The target was the bacterial ribosomal RNA large subunit methyltransferase H.

Target sequence: MARKINIITVGKSHDAFLVDAIALYQKRLHAHFKVDWCLLPPKQEATIADSIASESNTILRTLEKAEYVIVCDERGEAVSSEQFSKIVFDALASCNNIYFVIGGAHGVDERVRARANKIISFGSMVLPHQLMRLVLIEQLYRAATIASGGSYHHA

Starting minibinder sequence: MSEAFKELLEALSKSKSLEELLDAFIDFFMEHFQNGKNKMTDEEVEEIYKALVEQYEKIKKEQEEKQ

All structures and effects on binding were computed, and none was tested experimentally.

## Candidate 1

V45→I was predicted to make little difference to binding, so the starting sequence remained the working design. In binder helix 3, valine and isoleucine both packed against target M125 and P128, and the extra carbon reached no new partner.

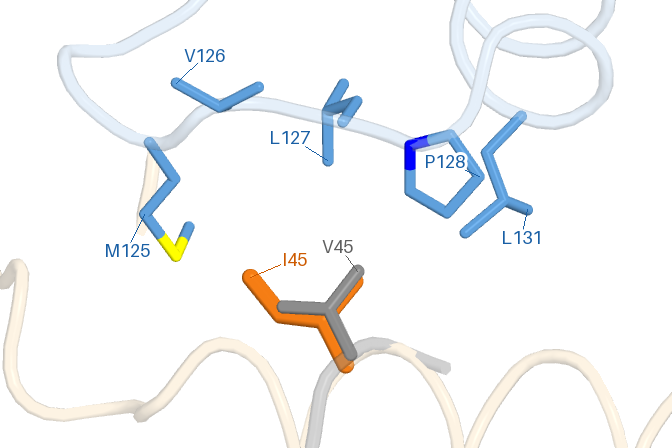
V45→I near target M125 and P128, with the old side chain gray, the new one orange and target residues blue. Each close-up shows one of several predicted models, with close polar atoms joined by dashes; the text follows the consensus of the predictions, so the two can differ.

## Candidate 2

Our model estimated that V45→E with Y56→D left binding about the same, and neither was kept. Binder position 45 traded target M125 and P128 for L127. Position 56 retained target F17 but lost its packing on A16 and D20, and its hydrogen bond to D20 gave way to neighboring negative charges. The contacts did not explain why this was tolerated.

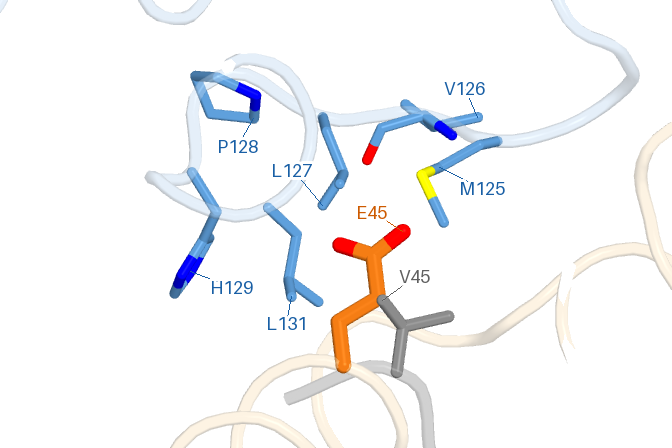
V45→E near target M125, L127 and P128.

## Candidate 3

The M40→R, V45→I variant showed essentially unchanged predicted binding and was set aside. Binder loop position 40 only grazed target M125 with either side chain, and I45 again reproduced valine's contacts.

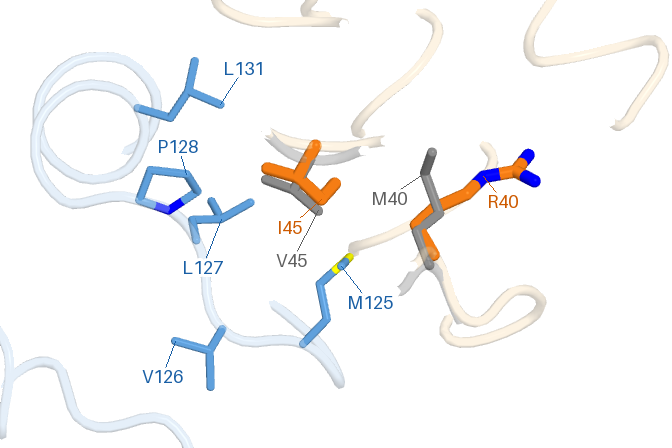
M40→R and V45→I near target M125 and P128.

## Candidate 4

I26→F with Q34→R was predicted to improve binding, and this became the working design. In binder helix 2, position 26 extended its packing from target E138 alone to Y25, L134 and V135, a largely hydrophobic patch suited to a phenyl ring. Where glutamine had made only glancing contact, the longer R34 lay against target S80, F122 and Q139, hydrogen-bonding to Q139 and the V79 backbone. Either substitution could have supplied the gain.

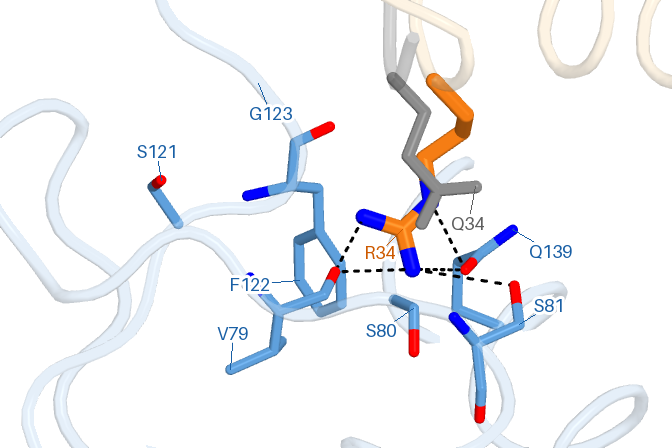
Q34→R near target V79, S80, F122 and Q139.

## Candidate 5

Our model estimated that L18→W with L22→I greatly diminished binding, and both were discarded. In binder helix 2, W18 exchanged target L24 for A21, while I22 lost A21, L24 and L134. Binder F26 also lost target Y25. The leucines' shapes probably mattered, since both replacements were also hydrophobic.

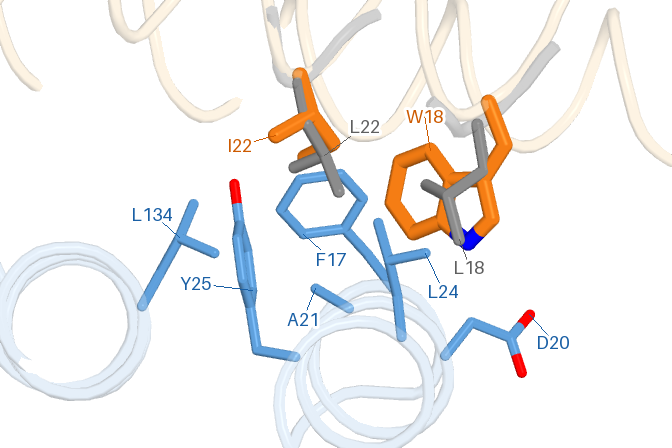
L18→W and L22→I near target F17, A21, L24 and Y25.

## Candidate 6

The F29→L, M30→F variant showed poorer predicted binding and was dropped. In binder helix 2, the smaller L29 scarcely reached target V135, and position 30 moved from target R142 to H153 and H154. Either loss could have been responsible.

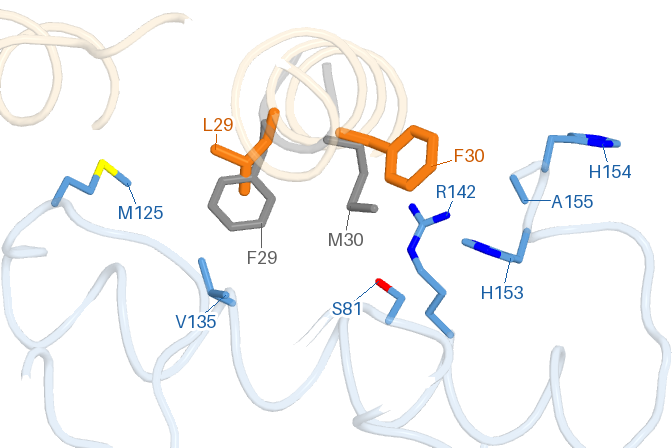
F29→L and M30→F near target V135, R142, H153 and H154.

## Candidate 7

L22→F with R34→K was expected to weaken binding and was not retained. Binder F22 lost target L24 and Y25. K34 kept the hydrogen bond to target Q139 but lost the one to V79 and the surrounding packing, consistent with lysine lacking arginine's broad, flat hydrogen-bonding group.

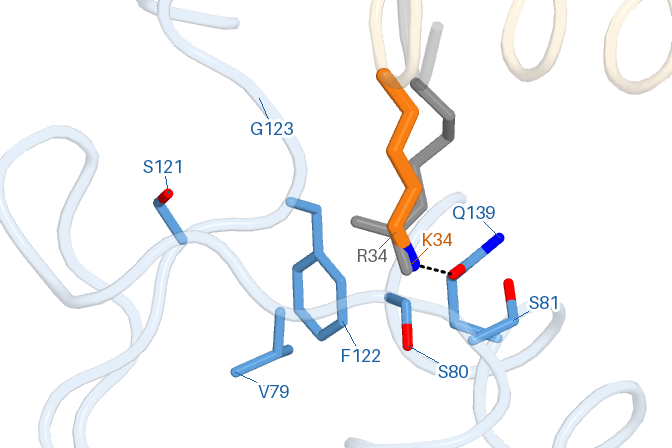
R34→K near target V79, F122 and Q139.

## Candidate 8

Our model estimated that L22→F with Y56→F reduced binding, so the working design stood. Binder F22 lost target L24, and F56, lacking a hydroxyl, could not hydrogen-bond to target D20. Binder L18 lost packing in both candidates containing F22, suggesting that the ring disturbed its neighbor.

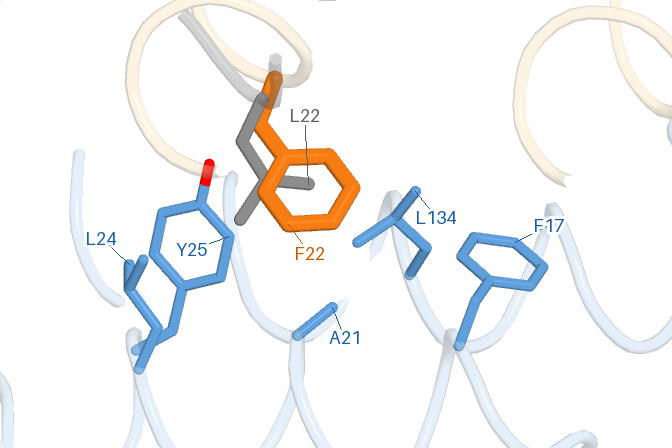
L22→F near target F17, A21, L24 and Y25.

## Candidate 9

The Y49→P variant showed better predicted binding and became the working design. In binder helix 3, tyrosine had hydrogen-bonded to target D15 and rested against F17, Q130 and L131, whereas proline met only P128. Elsewhere, binder N38 gained target M125 and binder I48 gained target L131. Proline often bends helices and may have reseated this one, although the contacts did not fully explain the gain.

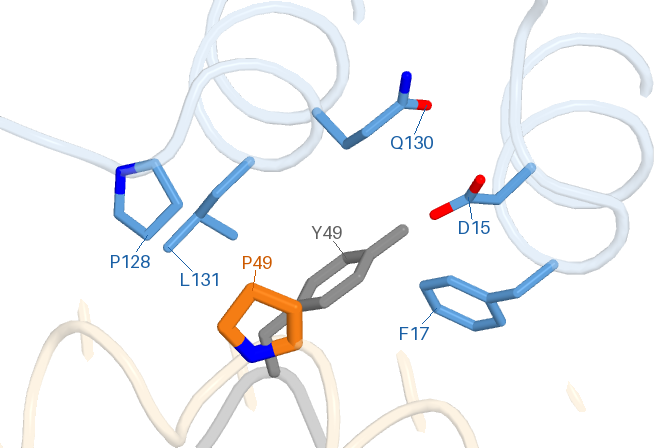
Y49→P near target D15, F17, P128 and L131.

## Candidate 10

E46→K with L52→Y was predicted to make binding much worse, and both helix 3 substitutions were discarded. Binder position 46 went from marginal contact with target P128 to no stable contact. Y52 still met target F17, but binder L18 and L22 lost it, and binder F25 lost target L134. The larger ring may have crowded out helix 2.

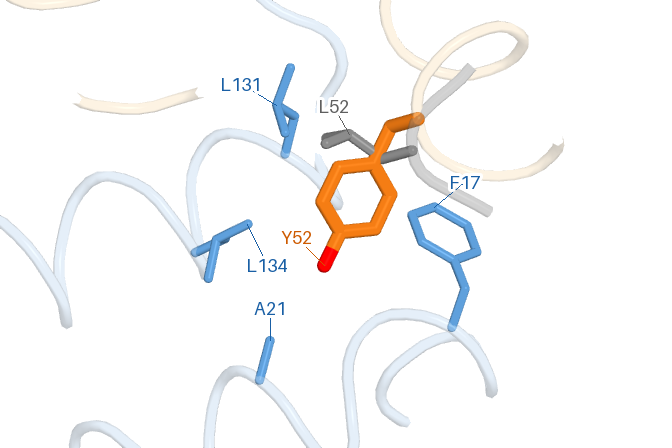
L52→Y near target F17, L131 and L134.

## Candidate 11

Our model estimated that E46→P with L52→F diminished binding, and neither was kept. Binder position 46 stayed peripheral. F52 preserved contact with target F17, while binder L18 and L22 again lost it. This repetition suggested aromatic crowding, although the proline could also have contributed.

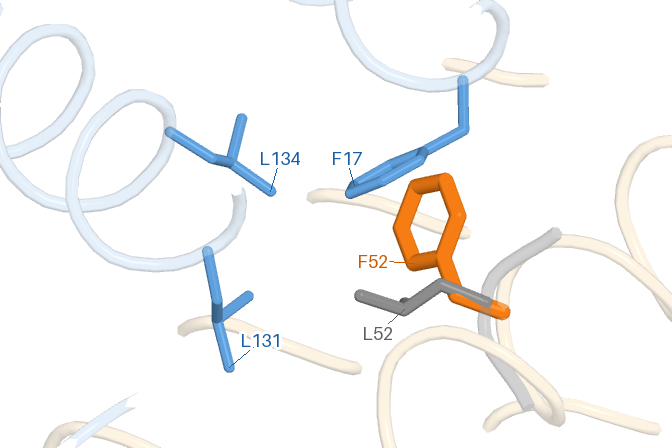
L52→F near target F17, L131 and L134.

## Candidate 12

The L18→Y, L21→F variant showed poorer predicted binding and was dropped. Binder L18 had covered target F17, D20 and L24, whereas tyrosine merely brushed D20. Binder position 21 lost its faint contact with target F17, and neighboring L22 lost target F17 and L134. This end of helix 2 appeared to accommodate added bulk poorly.

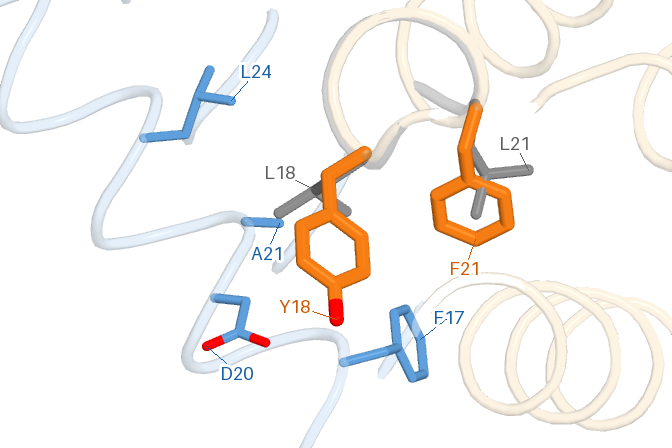
L18→Y and L21→F near target F17, D20 and L24.

## Candidate 13

M30→F alone was expected to worsen binding, so methionine stayed. Both side chains lay against target R142, and the contacts offered no clear cause. A flexible methionine may have fitted there better than a rigid ring.

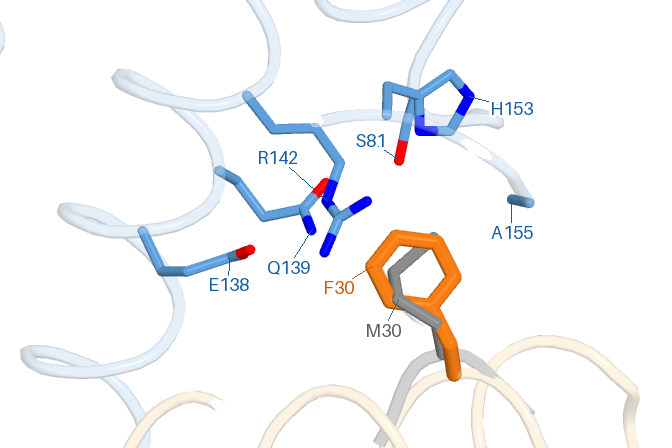
M30→F near target E138, R142 and H153.

## Candidate 14

Our model estimated that F26→Y with M30→R sharply diminished binding, and the pair was discarded. Binder Y26 kept target E138 and gained a hydrogen bond to R142, but left Y25, L134 and V135. Binder R30 lost target R142, possibly through charge repulsion, and only skimmed H154.

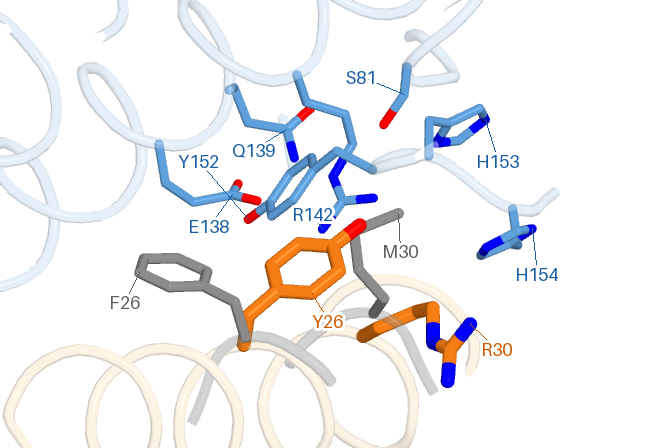
F26→Y and M30→R near target E138, R142 and H154.

## Candidate 15

The F26→Y variant showed far poorer predicted binding, so phenylalanine stayed. The ring again shifted from target Y25, L134 and V135 toward R142, which lost its contact with binder M30. One added hydroxyl was thus sufficient for a large penalty, probably because burying it in the hydrophobic patch was unfavorable.

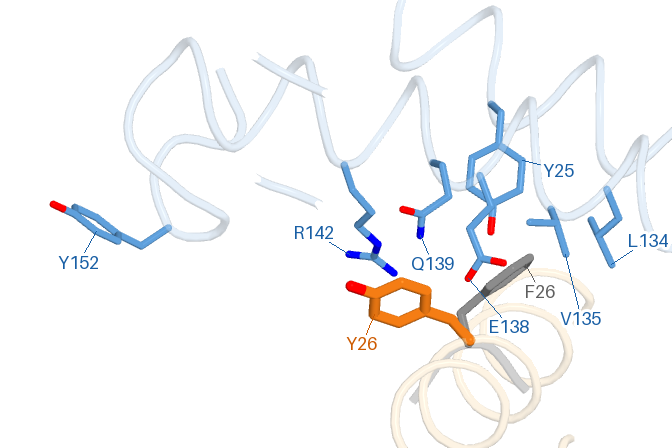
F26→Y near target Y25, L134, V135 and R142.

## Candidate 16

L52→Q had little predicted effect on binding and was not carried forward. Glutamine contacted target F17 as leucine had. Together with the aromatic variants, this suggested that size mattered more than polarity at binder position 52.

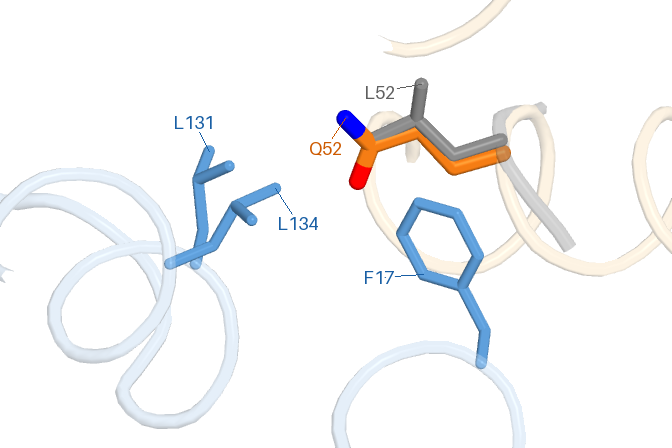
L52→Q near target F17, L131 and L134.

## Candidate 17

Our model estimated that F33→M with V45→I boosted binding, and both entered the working design. M33, in binder helix 2, maintained contact with target M125. I45 kept M125 and recovered target P128, which valine had lost after Y49→P. Binder R34 meanwhile gave up some contacts, including target S80. Because V45→I had earlier been neutral, the gain could have reflected M33, the changed surroundings of I45, or both.

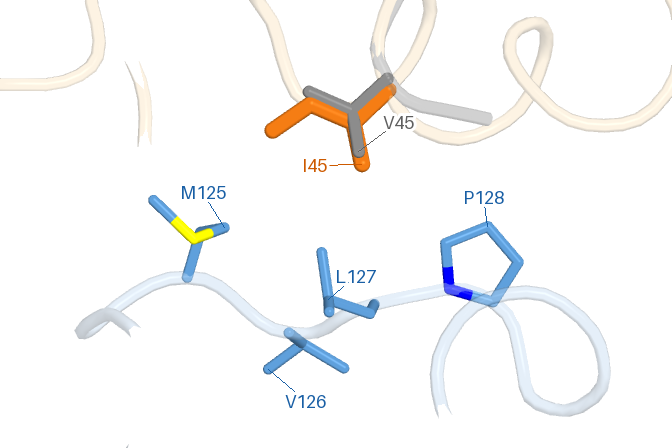
V45→I near target M125 and P128.

## Final design and target preferences

Candidate 17 was the best overall, combining I26→F, F33→M, Q34→R, V45→I and Y49→P. It was predicted to bind far better than the starting design, with a confidently modeled interface.

Final sequence: MSEAFKELLEALSKSKSLEELLDAFFDFFMEHMRNGKNKMTDEEIEEIPKALVEQYEKIKKEQEEKQ

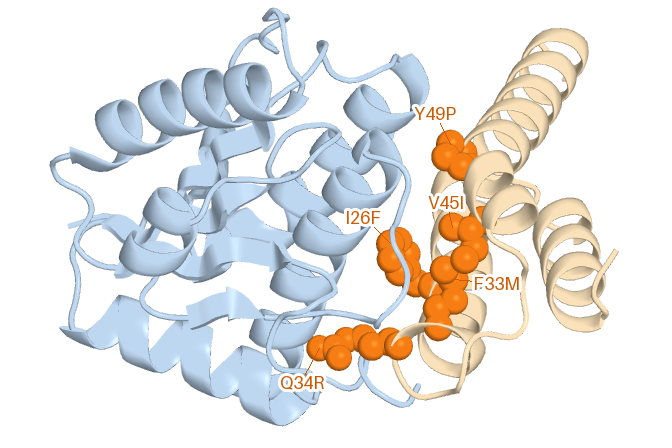
The final complex, with the target pale blue, the binder pale orange and the substituted side chains as orange spheres.

The predictions favored a closely fitted, largely hydrophobic face on binder helices 2 and 3. Leucines at positions 18 and 22 suited the surface around target F17 and L24. Phenylalanines at binder positions 25, 26 and 29 together covered target Y25, L131, L134 and V135, and methionine at 30 suited target R142. Binder M33, N38, I45 and P49 lined the target loop from M125 to P128.

Among polar contacts, the favored designs had arginine at binder position 34 reaching target V79 and Q139, although it was never changed alone. Binder E19, never varied, formed a salt bridge with target R28. Binder Y56 hydrogen-bonded to target D20 but appeared replaceable in one pairing.

The predictions argued most directly against tyrosine at binder position 26 and phenylalanine at 30. Paired substitutions also cautioned against aromatic residues at 18, 21, 22 and 52, isoleucine at 22, leucine at 29 and lysine at 34. Around target F17 in particular, they favored medium-sized side chains that left their neighbors' packing intact.